How can a nanobody grip a surface where positively charged arginine and lysine side chains lie among aromatic rings, methionines and exposed backbone? Burying a charge costs it its water, so each contact must balance charge, hydrogen bonding and shape. The target is a putative ModE family transcriptional regulator from Brevundimonas, possibly one domain of it.

Target sequence: MSDAPRLWFQIRIGEGRFGPGKAELLAHIRDTGSISAAARAMSMSYRRAWTLLDAVNALTGVPVVETERGGASGGGAKLTPRGEALLAAYEQLRAALDVTAASTLRDLAAMDPAGE

Starting nanobody: QVQLQESGGGLVQPGGSLRLSCAASGLISRIKTMGWFRQAPGKEREFVAMILVKYAYADYADSVKGRFTISRDNGKNTVYLQMDSLKPEDTAVYYCAASSRDWDDLDYPEDYQSWGQGTQVTVSS

Backbone model:
């Protein structure tokens, strides 16, 4: 049985890309206030999380995360205004695409390889 | 867990071609991405290609674009790496890898949870 059809996309920004992985990381940082907690939620190392954040910073040309040292969970972090704007734009686009594509995805899900 | 088995490596002259295969078994329902990495002696394991299994979206390292093609078998848990126009610098052990993620940034070894044993590719006259 095939998985139901679903939408996957990325946004190209110059030579870089902003897609599901980078967006998920920013969302976890927004929701947890911690890069360490975000990395754990995504089953990645703290170092790898920073590699992704560096790539997002390269897309925007400015920092997307503010950090402060301290805290038992690996210090505090939050999205900068630029980081918030980028994530919001991505989430709004994803929501709009999901609405627009709904009937098409339903039609694709109804297609049975063995019949009609 | 997921088990990965590579095949198709060997010795080939410059300009030649090889096709690598990777068969996945075990808990394959969790696989969303498969990829190929390679490691030359004394170097770090480096990204070669990846494919999102459900969408056939593929990405490649710059050094292999236009020469290598990753693909998957419909309805099977096998991916292929067609390697054309091989060069001596392509000599390496090639590893198949699998990830439960369907992100667009899966070009580091840490992004992959399962690995094959590797198959040697040697490009030499």
């Amino acid at each position: 049985m095939s998985d139901a059809p679903r939408l996957w996309f990325q946004i190209r920004i110059g030579e870089g890309r902003f897609g599901p992985g980078k967006a998920e990381l920013l969302a976890h940082i927004r929701d947890t206030g911690s890069i360490s907690a975000a990395a754990r939620a995504m089953s990645m190392s703290y170092r790898r999380a920073w590699t992704l954040l560096d790539a997002v910073n390269a897309l925007t040309g400015v920092p997307v995360v503010e950090t402060e040292r301290g805290g038992a969970s690996g210090g505090g972090a939050k999205l900068t205004p630029r980081g918030e704007a980028l994530l919001a734009a991505y989430e709004q686009l994803r929501a709009a695409l999901d609405v627009t594509a709904a009937s098409t995805l339903r039609d694709l899900a109804a297609m049975d390889p063995a019949g009609e | 867990q997921v088990q990965l088995q590579e095949s198709g490596g060997g010795l080939v002259q410059p300009g030649g071609s090889l096709r690598l295969s990777c068969a996945a078994s075990g808990l394959i329902s969790r696989i969303k991405t498969m990829g190929w990495f390679r490691q030359a002696p004394g170097k770090e394991r480096e990204f070669v290609a990846m494919i999102l299994v459900k969408y056939a979206y593929a990405d490649y390292a710059d050094s292999v674009k236009g020469r290598f093609t990753i693909s998957r078998d419909n309805g099977k848990n096998t991916v292929y790496l067609q390697m054309d126009s091989l060069k001596p610098e392509d000599t390496a052990v090639y590893y198949c890898a699998a990830s439960s993620r369907d992100w667009d940034d899966l070009d580091y070894p840490e992004d992959y949870q399962s690995w094959g044993q590797g198959t040697q590719v040697t490009v030499s006259s």

Numbering is sequential along each chain, and mutations are always in the nanobody. Each variant is compared with the working design, the best so far. All structures and binding outcomes here are computed, and none comes from an experiment.

## Positions 54 and 104

What follows from Lys54 to Glu in CDR2 with Asp104 to His in CDR3? The pair is expected to hurt. Glu54 loses the lysine's salt bridge to target Asp3 and finds no lasting partner. His104 hydrogen bonds to target Gln10 in place of the Gly19 backbone. Either loss could be responsible.

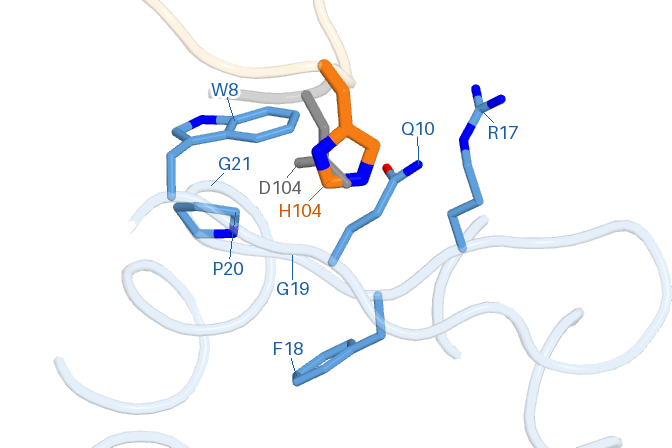
Asp104 to His near target Trp8, Gln10, Arg17 and Gly19, with the old side chain gray, the new orange and the target blue. The close-ups each come from a single predicted structure, whose polar contacts are dashed; the description keeps to bonds found in a majority of the models.

## Positions 102 and 111

How do Asp102 to Asn and Asp111 to Arg, both in CDR3, affect binding? They are expected to hurt badly. The aspartates form salt bridges with target Arg6 and Arg48, respectively. The variant cannot be placed reliably, but neutralizing one charge and reversing the other plausibly undoes both pairings.

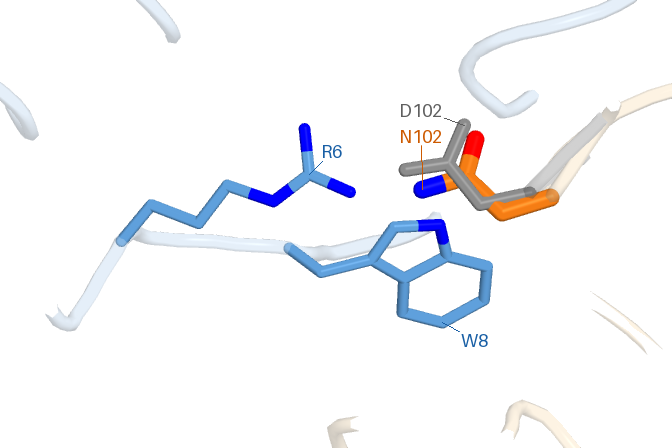
Asp102 to Asn, overlaid on the earlier pose, beside target Arg6 and Trp8.

## Position 111

What about Asp111 to Trp alone? This too is expected to hurt greatly, and the binding geometry becomes uncertain. A bulky, neutral indole cannot form the salt bridge to target Arg48, suggesting that aspartate's charge, its small size or both matter here.

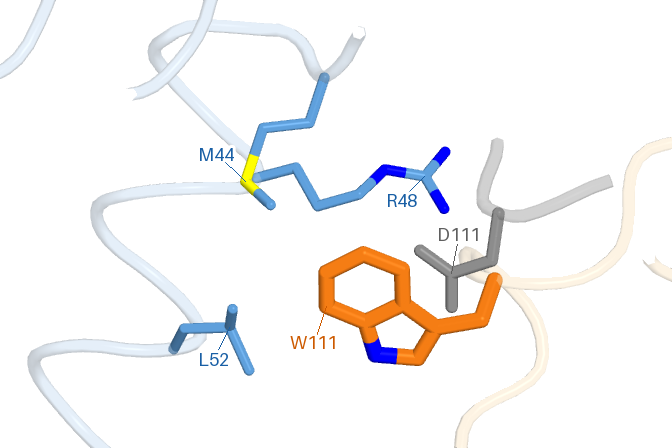
Asp111 to Trp near target Met44, Arg48 and Leu52.

## Position 108

What does Tyr108 to His do in CDR3? It is expected to make little difference, so Tyr108 stays. The smaller ring still rests on target Arg48 but leaves Thr51. Elsewhere, binder Asp102 loses its salt bridge to target Arg6, while binder Lys32 moves away from that same positive charge, perhaps offsetting the loss.

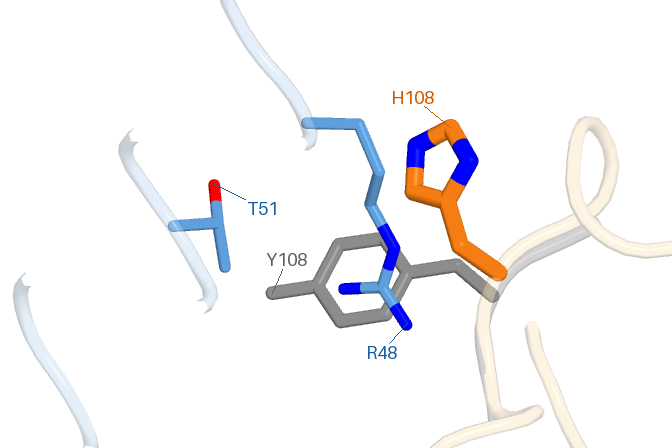
Tyr108 to His beside target Arg48 and Thr51.

## Positions 55 and 57

How does CDR2 respond to Tyr55 to Trp with Tyr57 to Trp? Predicted binding is about the same, and both tyrosines stay. Trp55 still lies against target Arg6 and Trp8. Trp57 keeps contact with Trp8 but loses hydrogen bonds to target Gln10 and Arg17. Binder Asp104 takes up those partners and releases target Gly19, apparently an even trade.

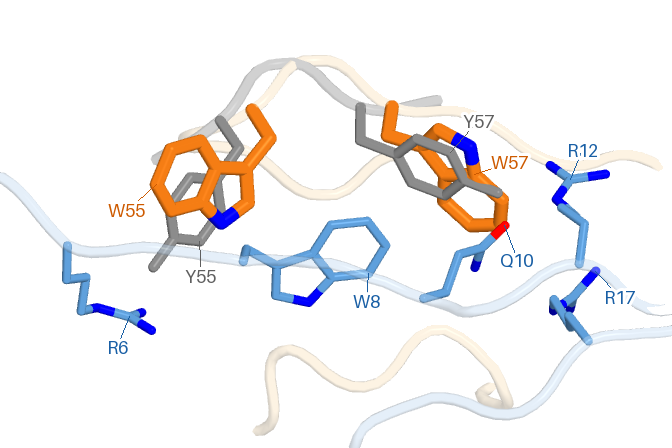
Tyr55 to Trp and Tyr57 to Trp near target Arg6, Trp8, Gln10 and Arg17.

## Positions 104 and 108

What happens with Asp104 to Tyr and Tyr108 to Trp? The combination is expected to hurt, though its placement is doubtful. Asp104 normally sits against target Trp8 and Gly19, and Tyr108 against target Arg48 and Thr51. Added bulk could crowd either spot.

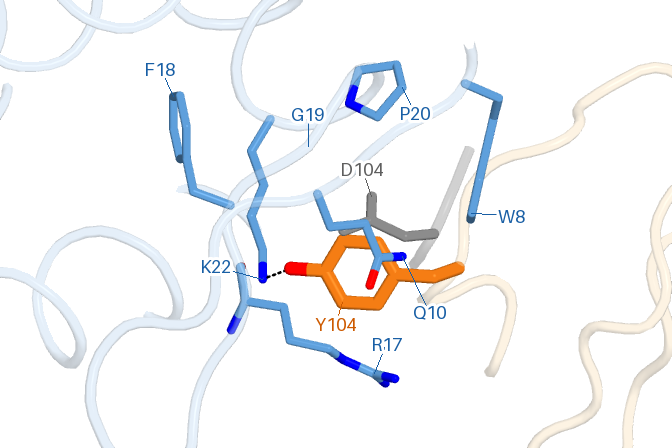
Asp104 to Tyr near target Trp8, Gln10, Arg17 and Gly19.

## Positions 55 and 108

How do Tyr55 to Leu and Tyr108 to Gly fare? Together they are expected to hurt. Leu55 touches target Trp8 but no longer Arg6, while Gly108 only grazes target Arg48. Flat rings can stack against arginine, so removing them may cost useful packing.

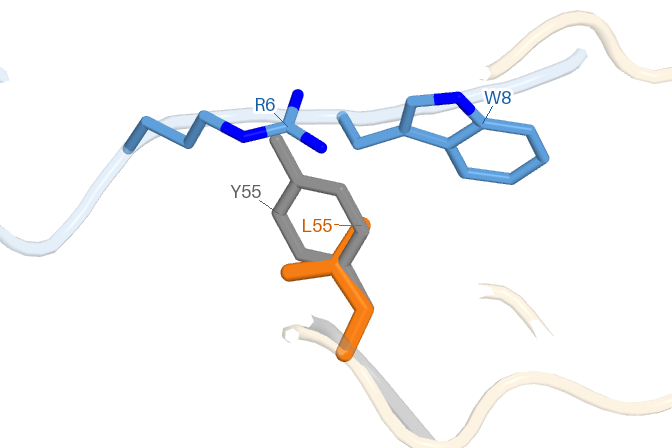
Tyr55 to Leu beside target Arg6 and Trp8.

## Positions 101 and 110

What comes of Arg101 to Leu and Glu110 to Tyr in CDR3? They are expected to hurt severely, and no trustworthy pose emerges. In the working design, Arg101 hydrogen bonds to the backbone of target Met42 and Ser43, which a leucine side chain cannot do. Glu110 bonds to target Ser45 and lies against Arg48, where tyrosine may fit poorly.

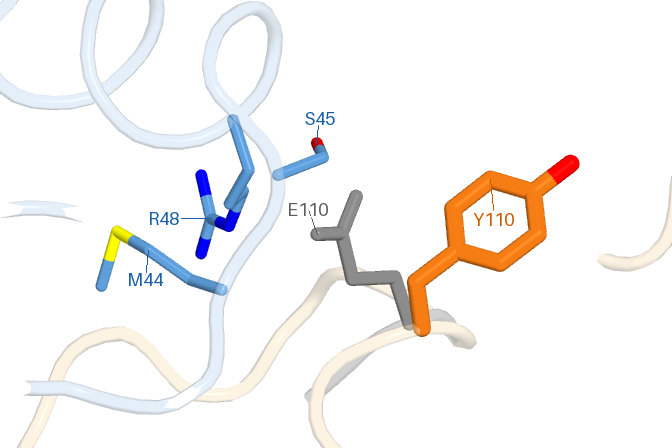
Glu110 to Tyr, overlaid on the earlier pose, near target Met44, Ser45 and Arg48.

## Positions 101 and 104

And Arg101 to Gln with Asp104 to Tyr? These are also expected to hurt greatly, with the pose again unresolved. Both original residues bond to target backbone, Arg101 at Met42 and Ser43, and Asp104 at Gly19. Glutamine may be too short and tyrosine too large to do likewise.

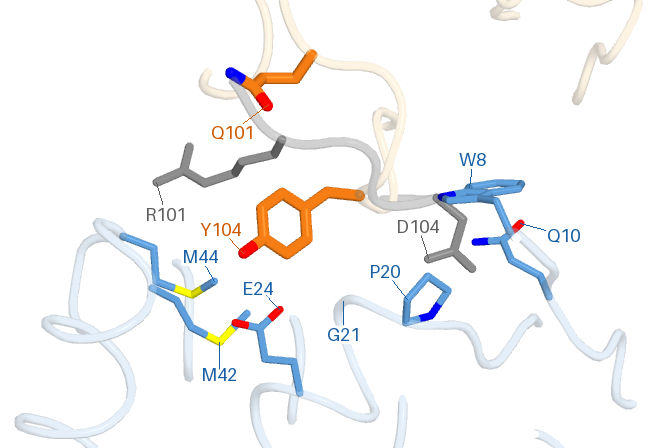
Arg101 to Gln and Asp104 to Tyr near target Trp8, Gly21, Met42 and Met44.

## Positions 57 and 104

What is the effect of Tyr57 to Arg with Asp104 to Ile? The pair is expected to hurt badly and yields no dependable model. Arg57 would bring positive charge toward target Arg17, one of the tyrosine's hydrogen bond partners. Isoleucine's side chain cannot bond to target Gly19. Both explanations remain tentative.

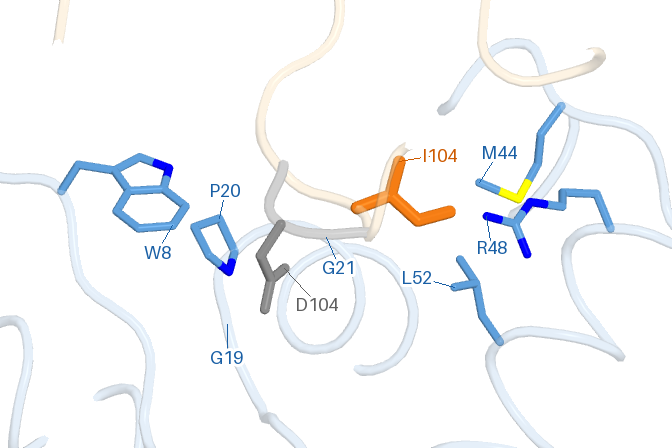
Asp104 to Ile, overlaid on the earlier pose, near target Trp8, Gly19 and Pro20.

## Positions 102 and 103

How does CDR3 take Asp102 to Gln with Trp103 to Ile? This variant is expected to hurt a great deal, and its position on the target is unclear. Glutamine lacks the charge that pairs with target Arg6. Isoleucine probably cannot replace Trp103, which covers target Pro20, Gly21, Met42 and Met44 and hydrogen bonds to Glu24.

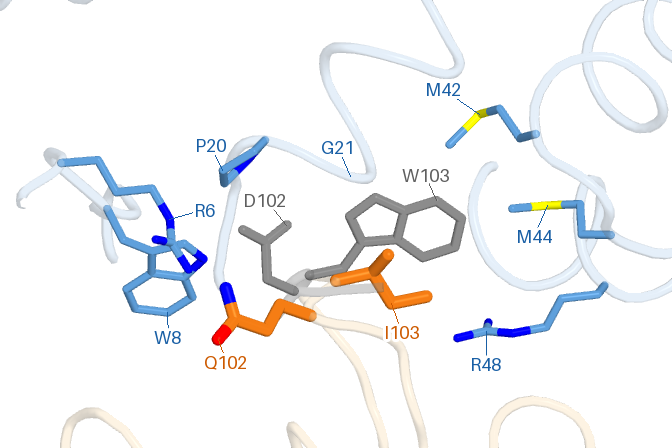
Asp102 to Gln and Trp103 to Ile near target Arg6, Trp8, Met42 and Met44.

## Positions 55 and 110

What do Tyr55 to Ile and Glu110 to Asp change? They are expected to hurt. Ile55 keeps target Trp8 but loses Arg6. Asp110 retains its charge yet only brushes target Ser45 and Arg48, losing the hydrogen bonds to Ser45, presumably because it is one carbon shorter.

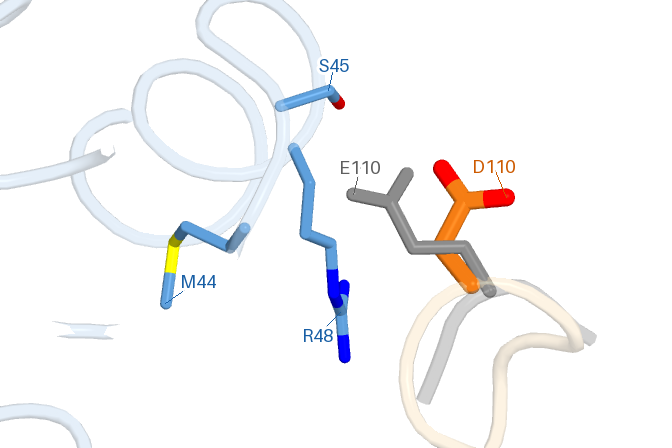
Glu110 to Asp beside target Met44, Ser45 and Arg48.

## Positions 54 and 55

Where do Lys54 to Asp and Tyr55 to Phe lead? They are expected to help, and both enter the working design. Asp54 exchanges the salt bridge to target Asp3 for one to Arg6, which Glu54 did not form earlier. Phe55 preserves the packing on target Arg6 and Trp8. The new bridge is a plausible cause, though neither mutation is tried alone.

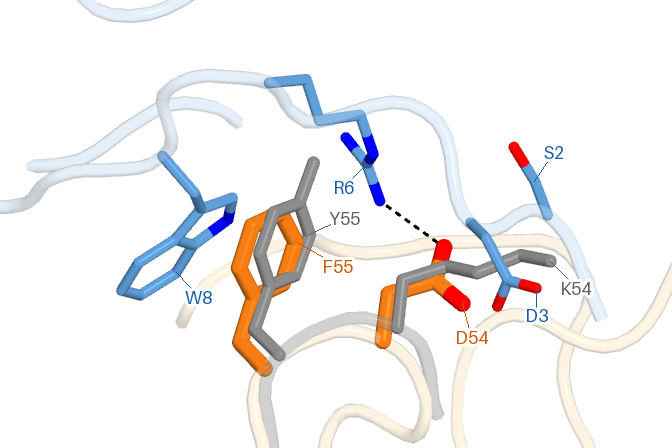
Lys54 to Asp and Tyr55 to Phe near target Asp3, Arg6 and Trp8.

## Positions 52 and 105

What results from Leu52 to Gly in CDR2 with Asp105 to Asn in CDR3? The pair is expected to hurt greatly. Gly52 gives up the leucine's packing on target Trp8. Asn105 still touches the target's own Leu52 but loses salt bridges to target Arg17 and Lys22, although binder Asp104 picks up Lys22. Lost packing, lost polar contacts or both could explain the drop.

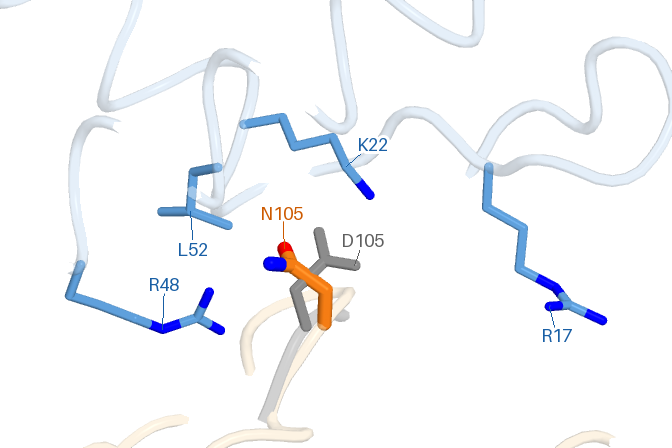
Asp105 to Asn near target Arg17, Lys22, Arg48 and Leu52.

## Position 102

What does Asp102 to Glu do by itself? It is expected to help and is carried forward. Glu102 keeps the salt bridge to target Arg6 and its own backbone hydrogen bond to target Trp8. It also packs against Trp8, which Asp102 no longer does in the working design. The extra carbon seems to let one side chain serve both partners.

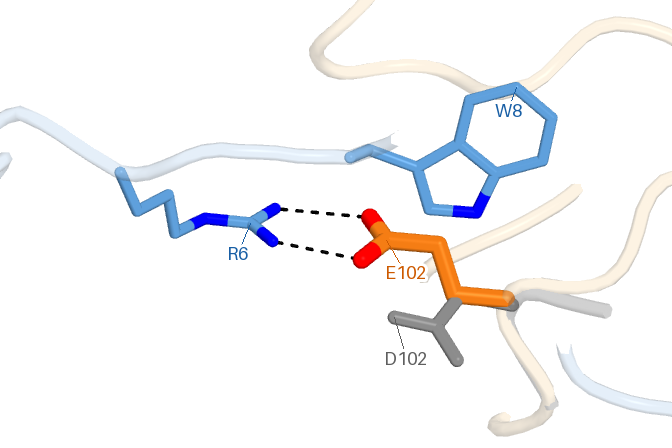
Asp102 to Glu beside target Arg6 and Trp8.

## Positions 59 and 105

How do Asp59 to Glu in CDR2 and Asp105 to Gln turn out? They are expected to help, and both are kept. Glu59 maintains the salt bridge to target Arg17. Gln105 replaces a salt bridge to target Lys22 with a hydrogen bond and still packs on target Lys22 and Leu52, so charge appears dispensable here. Binder Asp104 also shifts from target Trp8 to the Gly19 backbone. Which change supplies the gain is unknown.

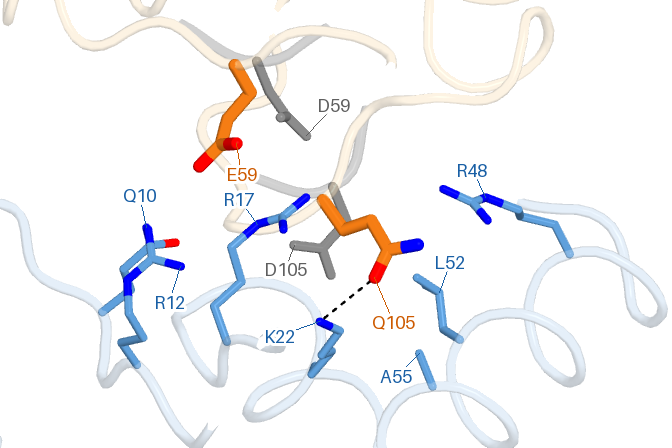
Asp59 to Glu and Asp105 to Gln near target Arg17, Lys22, Arg48 and Leu52.

## What the target wants

The best design carries Asp54, Phe55, Glu59, Glu102 and Gln105. It is predicted to bind far better than the start, with a confidently modelled interface.

Final nanobody: QVQLQESGGGLVQPGGSLRLSCAASGLISRIKTMGWFRQAPGKEREFVAMILVDFAYAEYADSVKGRFTISRDNGKNTVYLQMDSLKPEDTAVYYCAASSREWDQLDYPEDYQSWGQGTQVTVSS

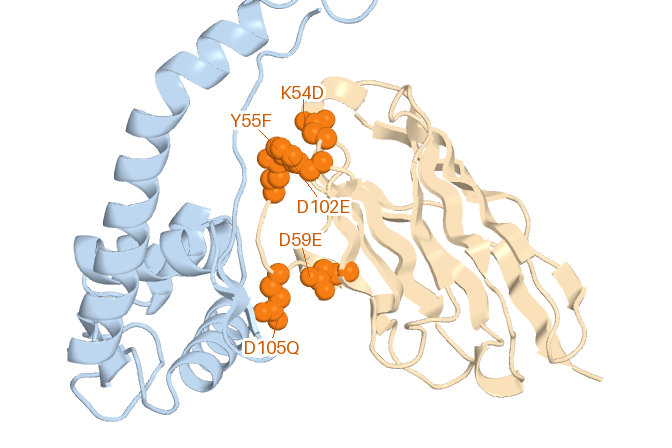
The final complex, with the target pale blue, the nanobody pale orange and the changed side chains as orange spheres.

The predictions favor acidic side chains facing the target's arginines: Asp54 and Glu102 at Arg6, Glu59 at Arg17, and Asp107 and Asp111 at Arg48. The evidence is most direct for positions 102 and 111, each mutated alone. Length appears to count too, with glutamate preferred at 102 and probably at 110, where it reaches target Ser45.

They also favor rings at binder positions 55 and 108 against target Arg6 and Arg48, binder Leu52 against target Trp8, and Trp103 over the target's methionines. Binder Arg101 and Asp104 hydrogen bond to target backbone, Tyr57 to target Gln10, and neutral Gln105 to target Lys22.

The modelled results argue against removing the acid at 102 or 111, enlarging residue 104, replacing Arg101, or trading interface rings for aliphatic side chains or glycine, though most of these warnings rest on paired mutations.